Student: The target is a PepSY domain-containing protein from Deinococcus, or possibly one domain of it: MRTLLLALLLTVPLSVASAQGGRPPRPPPPPQTELAGFAEAAGYLVRARAIAAALSPGVPETQKTPGGPRLAVPLLYAGQPVARVFVDETGHLVPRGQEGFLATGKGLKAGAQATLKAQVSALTVSNLARVMGPQIHCYLLLNAQVVTELRFDRKTGALLEDRGPPGKDDQKGPGPGKP

The starting minibinder is: MTKEEKEEAKQELIRDFGDEYIEVSKGAKKNPKNYKELYELHKLQFKRMGKEFEKNGTPDLKEVFAEVVAEVKKEIQ

Predicted complex (target, then binder):
């Protein structure tokens, strides 16, 4: 139960002020990693776990990356793409930061769809929530390794769509891409 | 706090924050590249928790957290 830890966190109002005054706000340096406060994280993590339990894999597609083409799969929540994972040709999820796999242009091998579905069903949510500018990120894990994240608008709490890298959907839509 | 309350608080902190850190730390020893992102975030989280308990914790809660840190470090060894 998180009550004891949340009670401690709720008694830290001046520490929040220290985040405003004791550390520099910085547009120039890259954003530093910041964790959401414990009470805020608890709320997002409950939601993230419910969402993760309802994810299903979408249609695999080749995605260009700086390391070469990779096979990507959107993760769907209620039919909407909300995350994106890389997979190998056998349907196994590739943890973030791994290298050495490239899409060959053939897509998934026979039988790989069942593996992919099982891998997605095995995703868990990290106990951390990270602040990324205007967003809260909750990490999806397989074997304690990050494979992707769910993103929430921090101001509204809305679960954000993940339509892939710029240019994929921007060329089609009349409206602007989302942030 | 009673002894039962301290033990419950210790177990809650281990469950909510310690267990994943232990697993990720063990994984990072074997495959540092695959676990680096989470490992660094968990270190940051425990450092932040320590600051919060030091600033705002009661003596009982500071003792509980010290025991959590000791147990987590022992499990990581």
């Amino acid at each position: 139960m998180r009550t004891l830890l949340l009670a401690l966190l709720l008694t830290v109002p001046l520490s929040v002020a220290s985040a405003q005054g004791g550390r520099p706000p910085r547009p120039p340096p890259p954003p530093q990693t910041e964790l959401a406060g414990f009470a805020e994280a608890a709320g997002y993590l409950v939601r993230a776990r419910a969402i993760a339990a309802a994810l299903s894999p979408g249609v695999p597609e080749t995605q260009k990356t700086p390391g070469g083409p990779r096979l990507a799969v959107p993760l769907l929540y209620a039919g909407q793409p909300v995350a994106r994972v890389f997979v190998d040709e056998t349907g196994h999820l590739v943890p973030r930061g791994q290298e050495g796999f490239l899409a060959t242009g053939k897509g998934l091998k026979a039988g790989a769809q069942a593996t992919l579905k099982a891998q997605v069903s095995a995703l868990t949510v990290s106990n951390l929530a990270r602040v990324m500018g205007p967003q809260i990120h909750c990490y999806l894990l397989l074997n304690a390794q990050v494979v992707t994240e769910l993103r929430f608008d921090r101001k509204t709490g809305a679960l954000l769509e993940d339509r892939g890298p710029p240019g994929k959907d921007d060329q089609k839509g009349p409206g602007p891409g989302k942030p | 706090m009673t002894k039962e309350e301290k033990e419950e608080a210790k177990q809650e902190l281990i469950r909510d924050f310690g267990d994943e850190y232990i697993e990720v730390s063990k994984g990072a020893k074997k495959n540092p590249k695959n676990y680096k992102e989470l490992y660094e975030l968990h270190k940051l989280q425990f450092k932040r928790m320590g600051k919060e308990f030091e600033k705002n914790g009661t003596p009982d809660l500071k003792e509980v957290f010290a025991e959590v840190v000791a147990e987590v470090k022992k499990e990581i060894q």

Tutor: All structures and effects here come from comparing computed predictions, not from measurement.

Student: The first step changes binder R to K at position 15, E to G at 20 and N to G at 56. R15 grazes target N127, E20 hydrogen-bonds to target S126 and N127, and N56 rests against target V12. What happens?

Tutor: Predicted binding is much weaker, with no reliable placement of the binder. The glycines remove contacting side chains and may loosen both helices, but no single substitution can be blamed. The starting design remains the incumbent, the best so far.

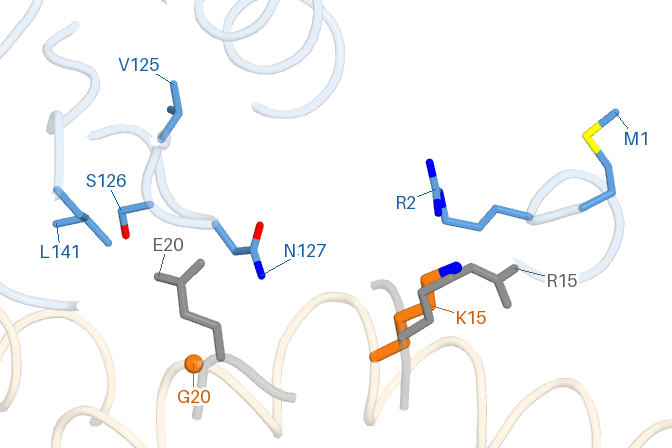
Binder E to G at 20 and R to K at 15 near target S126 and N127, with old side chains gray, new ones orange and target residues blue. Dashes in these pictures mark polar contacts in a single prediction; a bond that most other predictions lack is treated as absent in the text.

Student: What about N to Y at position 34 with Q to E at 45? N34 touches target Q98 and hydrogen-bonds to Q145; binder Q45 lies against target L35 and L128.

Tutor: The pair gives far weaker predicted binding and is dropped. The binder's position becomes uncertain. A charge between leucines could be costly, as could the bulky tyrosine.

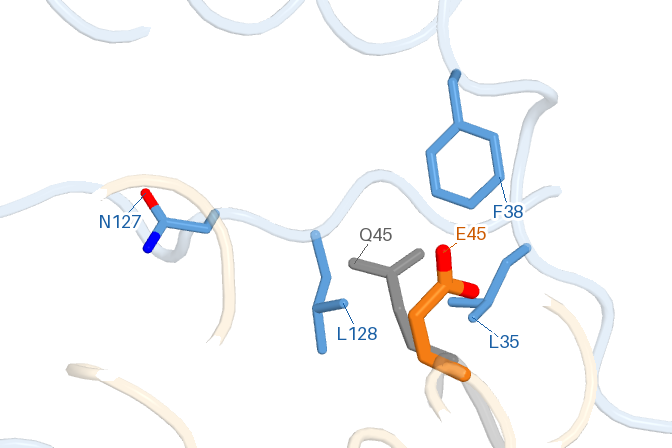
Q to E at 45, overlaid on the earlier pose, with target L35, F38, N127 and L128.

Student: And F to E at position 53 alone? The ring contacts target L5 and L8.

Tutor: Predicted binding becomes much weaker, and no trustworthy arrangement emerges. Glutamate is probably a poor substitute for a hydrophobic ring among nonpolar neighbors. We keep F53.

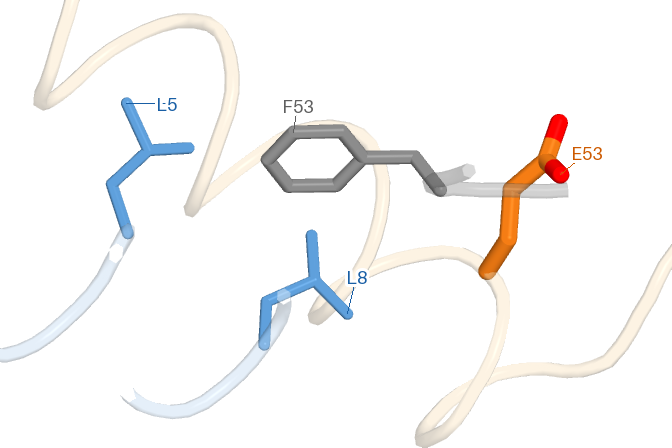
F to E at 53, overlaid on the earlier pose, with target L5 and L8.

Student: Next is N to D at position 56, the residue against target V12.

Tutor: Despite the similar shape, predicted binding is far weaker, so N56 stays. There is no dependable complex to inspect, though a negative charge may sit badly beside this hydrophobic stretch of the target.

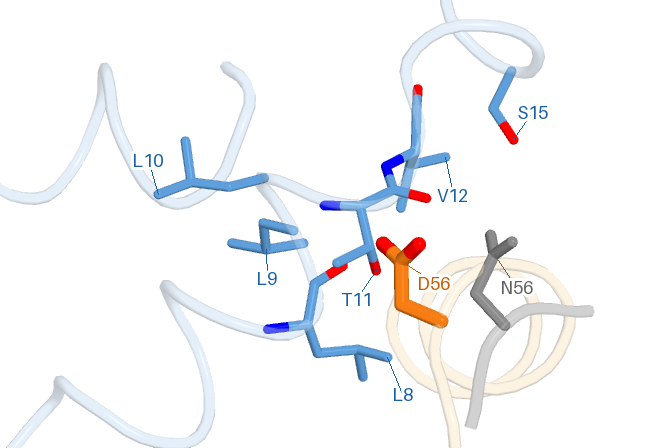
N to D at 56, overlaid on the earlier pose, with target L8 through V12 and S15.

Student: Suppose we change E to I at position 20 and R to E at 48. E20 bonds to target S126 and N127. R48 bonds to the backbone of target L35 and A36 and touches L35 and F38.

Tutor: That step is discarded for much weaker predicted binding, and the binder has no clear placement. Isoleucine's side chain cannot hydrogen-bond, and glutamate cannot donate to backbone carbonyls as arginine can. Either loss could matter.

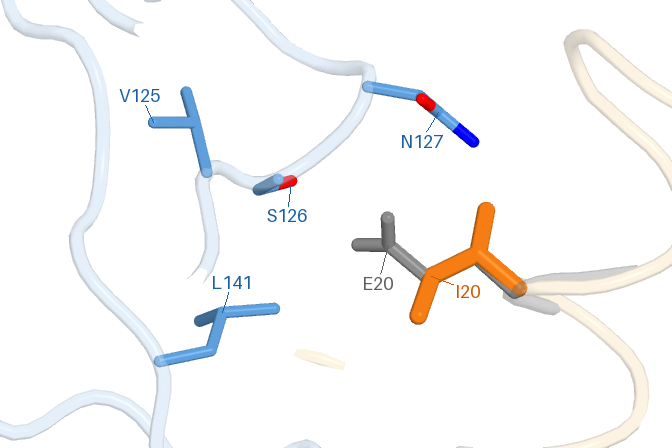
E to I at 20, overlaid on the earlier pose, with target V125, S126, N127 and L141.

Student: How about E to A at position 37, L to K at 41 and L to N at 44? E37 forms salt bridges with target R96 and R130 and touches Y139. L41 contacts target L128 and Y139, and L44 meets target L35.

Tutor: Far weaker predicted binding rules this out, with the docking left unresolved. Making two leucines polar plausibly spoils the second helix's hydrophobic face, although the salt bridges are removed at the same time.

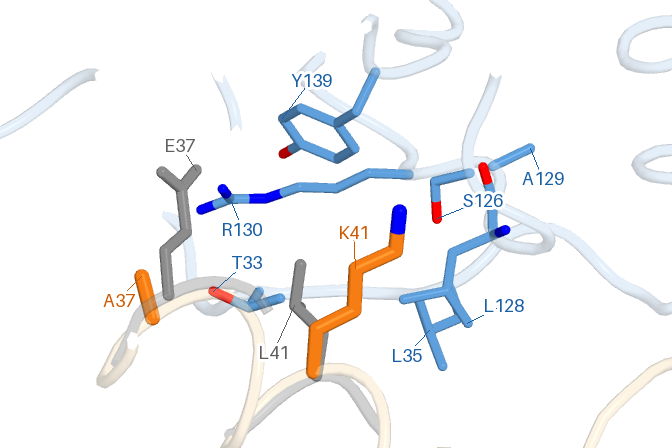
L to K at 41 and E to A at 37, overlaid on the earlier pose, with target L128, R130 and Y139.

Student: Now take R to D at position 15, Q to R at 45 and L to F at 61. R15 only brushes target N127, Q45 meets target L35 and L128, and L61 has no lasting contact.

Tutor: Predicted binding is much weaker, so the incumbent stands. R45 keeps both leucine contacts, reaches target F38 and hydrogen-bonds to N127. F61 touches target L5, while D15 makes no stable contact. These gains do not explain the result, though partly burying arginine's charge might carry a cost.

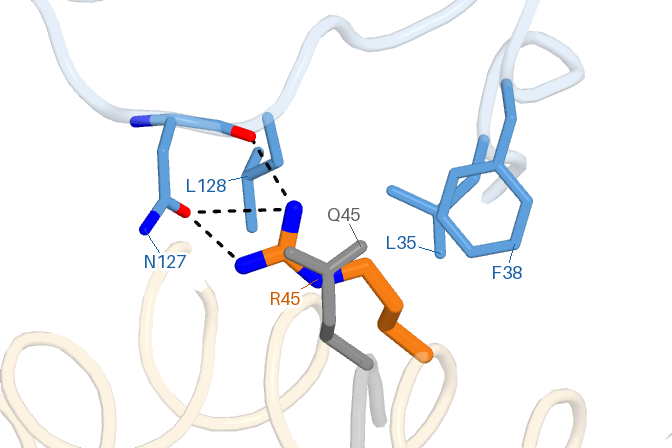
Q to R at 45 with target L35, F38, N127 and L128.

Student: What does F to L at position 46 do? F46 has no consistent contact with the target.

Tutor: Predicted binding is stronger, and this becomes the incumbent. L46 also stays off the target, but binder L41 trades target L128 for L35. The effect is presumably indirect, perhaps through how the binder's helices fit together.

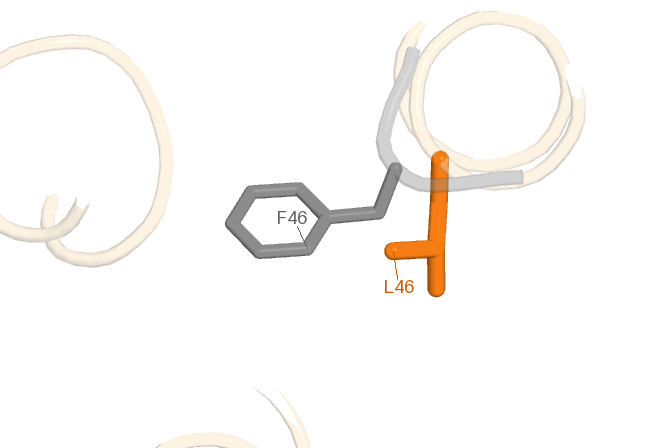
F to L at 46, with no target residue near enough to draw.

Student: On that design, we change E to M at position 20 and Y to S at 35. E20 bonds to target S126 and N127, and Y35 lies against target A144 and Q145.

Tutor: The result is much weaker predicted binding, so neither is kept. M20 touches target N127 and L141 without the hydrogen bonds, and S35 hardly reaches the tyrosine's partners. Binder N34 shifts from target Q145 toward R96. Lost polar bonds, lost ring packing or both may be responsible.

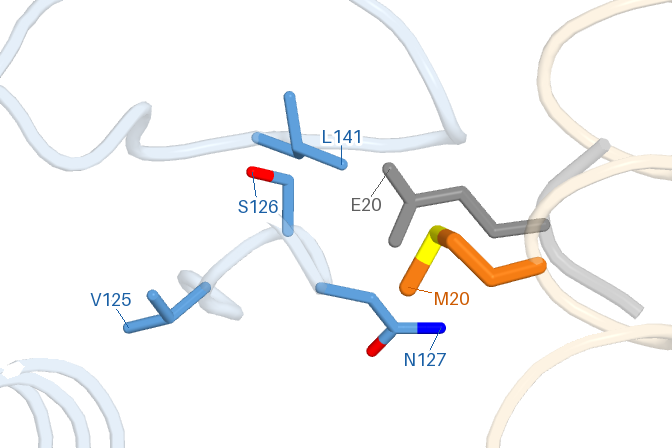
E to M at 20 with target V125, S126, N127 and L141.

Student: And N to P at position 34 with V to A at 64? N34 touches target Q98 and bonds to Q145, while V64, in the third helix, makes no regular contact.

Tutor: Stronger predicted binding makes this the incumbent. P34 rests against target Q145, and binder Y35 now supplies a hydrogen bond to it. Proline often suits the start of a helix and may steady this one. A64 stays off the target, but its contribution cannot be separated out.

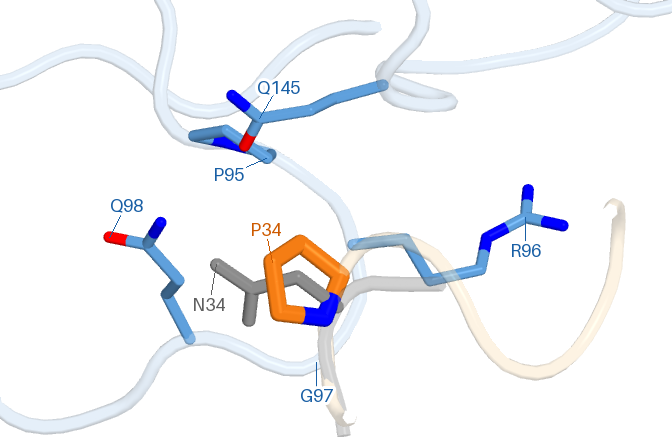
N to P at 34 with target P95 through Q98 and Q145.

Student: Next come K to E at position 10, L to I at 13 and R to Q at 48. K10 has no persistent contact, L13 currently touches target L4, and R48 bonds to target L35's backbone while lying against L35 and F38.

Tutor: Predicted binding is stronger, and all three join the incumbent. The binder shifts: I13 meets target F38, A42 and L45, while binder E10 and I14 also reach F38. Binder E12 leaves the target's N-terminus and, along with D16, forms a salt bridge to target R49. Q48 bonds to the backbone of target L35 and A36, acting as a donor in a way glutamate could not. The new fit against the target helix probably helps, but the credit is shared.

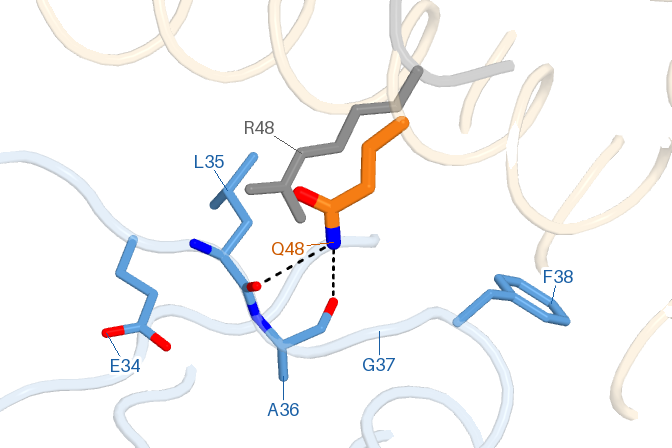
R to Q at 48 with target E34, L35, A36, G37 and F38.

Student: What about E to N at position 37 and L to I at 44? E37 now pairs with target R130 and hydrogen-bonds to Y139, and L44 touches target T33.

Tutor: Predicted binding is about the same, so the incumbent holds. N37 loses its contacts, I44 meets target L35, and binder L41 loses target Y139. The salt bridge may be dispensable, unless isoleucine compensates for it.

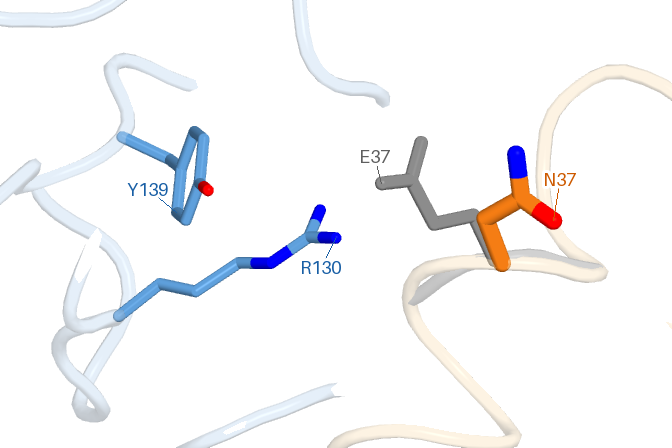
E to N at 37 with target R130 and Y139.

Student: Then F to Q at position 53? In this arrangement the ring lies against target F38.

Tutor: Much weaker predicted binding means F53 stays. Q53 makes no sustained contact, and binder E12 loses its salt bridge to target R49. Since both glutamate and neutral glutamine do badly here, losing the hydrophobic ring seems to matter more than charge.

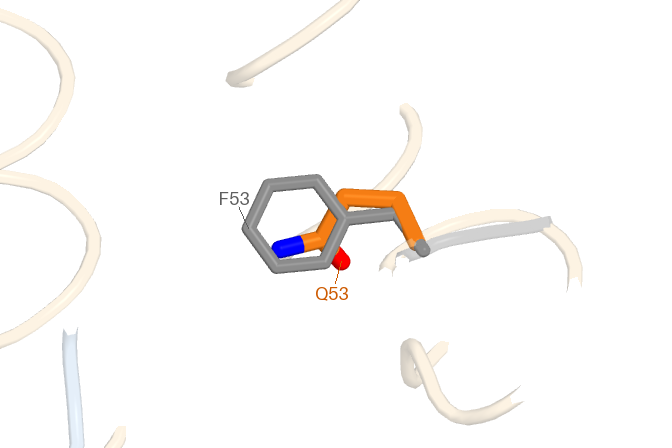
F to Q at 53, with the old binder overlaid on the new pose and no target residue near enough to draw.

Student: How does I to V at position 14 fare? I14 also touches target F38.

Tutor: There is little change in predicted binding, and I14 is retained. Valine still reaches target F38, so the extra carbon appears unnecessary.

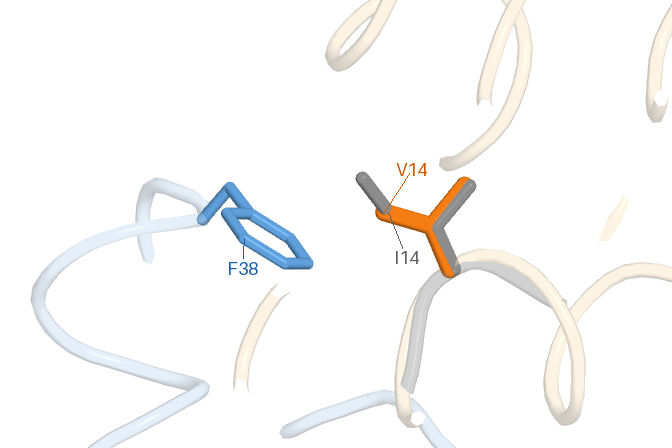
I to V at 14 with target F38, the old binder overlaid on the new pose.

Student: And Q to S at position 45, against target L35 and L128?

Tutor: Predicted binding is essentially unchanged, leaving the incumbent in place. Serine only skims those leucines, and binder E52 loses contacts with target F38 and A39. Glutamine's packing thus seems optional. Charge may have hurt the earlier variants here, though both carried other substitutions.

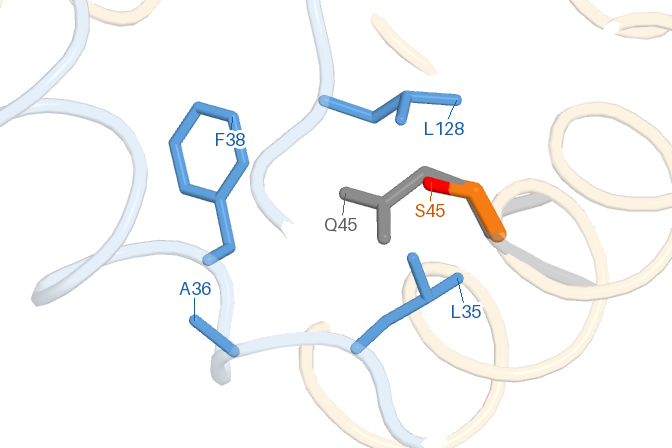
Q to S at 45 with target L35, A36, F38 and L128.

Student: Which design is best overall?

Tutor: The incumbent, with E10, I13, P34, L46, Q48 and A64. Its predicted binding is far stronger than the starting design's, and its interface is modelled with confidence: MTKEEKEEAEQEIIRDFGDEYIEVSKGAKKNPKPYKELYELHKLQLKQMGKEFEKNGTPDLKEAFAEVVAEVKKEIQ

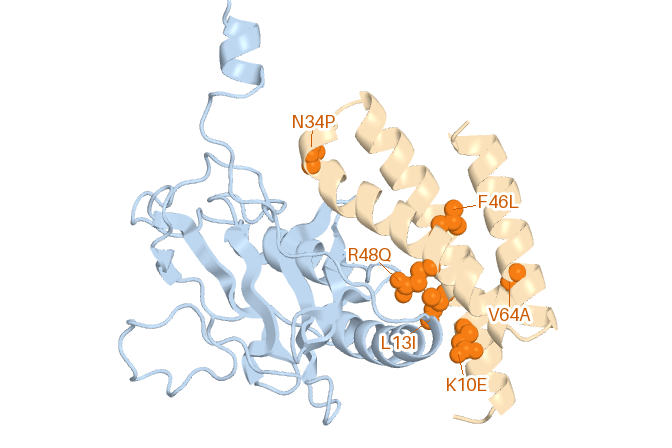
The final complex, with the target pale blue, the binder pale orange and side chains that differ from the start as orange spheres.

Student: What does this target want from a binder?

Tutor: The predictions favor hydrophobic side chains around target F38, from binder I13, I14, M49 and especially F53; valine also serves at 14. Binder Y35, L38 and L41 cover a second patch including target L128, Y139, L141 and A144. Around these they favor acids at 12 and 16 facing target R49, a hydrogen-bonding glutamate at 20 for target S126 and N127, and a donor at 48 for the backbone of target L35 and A36. Leucine is preferred to phenylalanine at 46, and proline fits at 34.

Positions 37 and 45 look more forgiving. Avoid polar replacements at 53 and, at least in the starting arrangement, aspartate at 56. Evidence from combined substitutions also cautions against charge at 45, polar residues at 41 and 44, a small residue at 35, and giving up the hydrogen bonds at 20.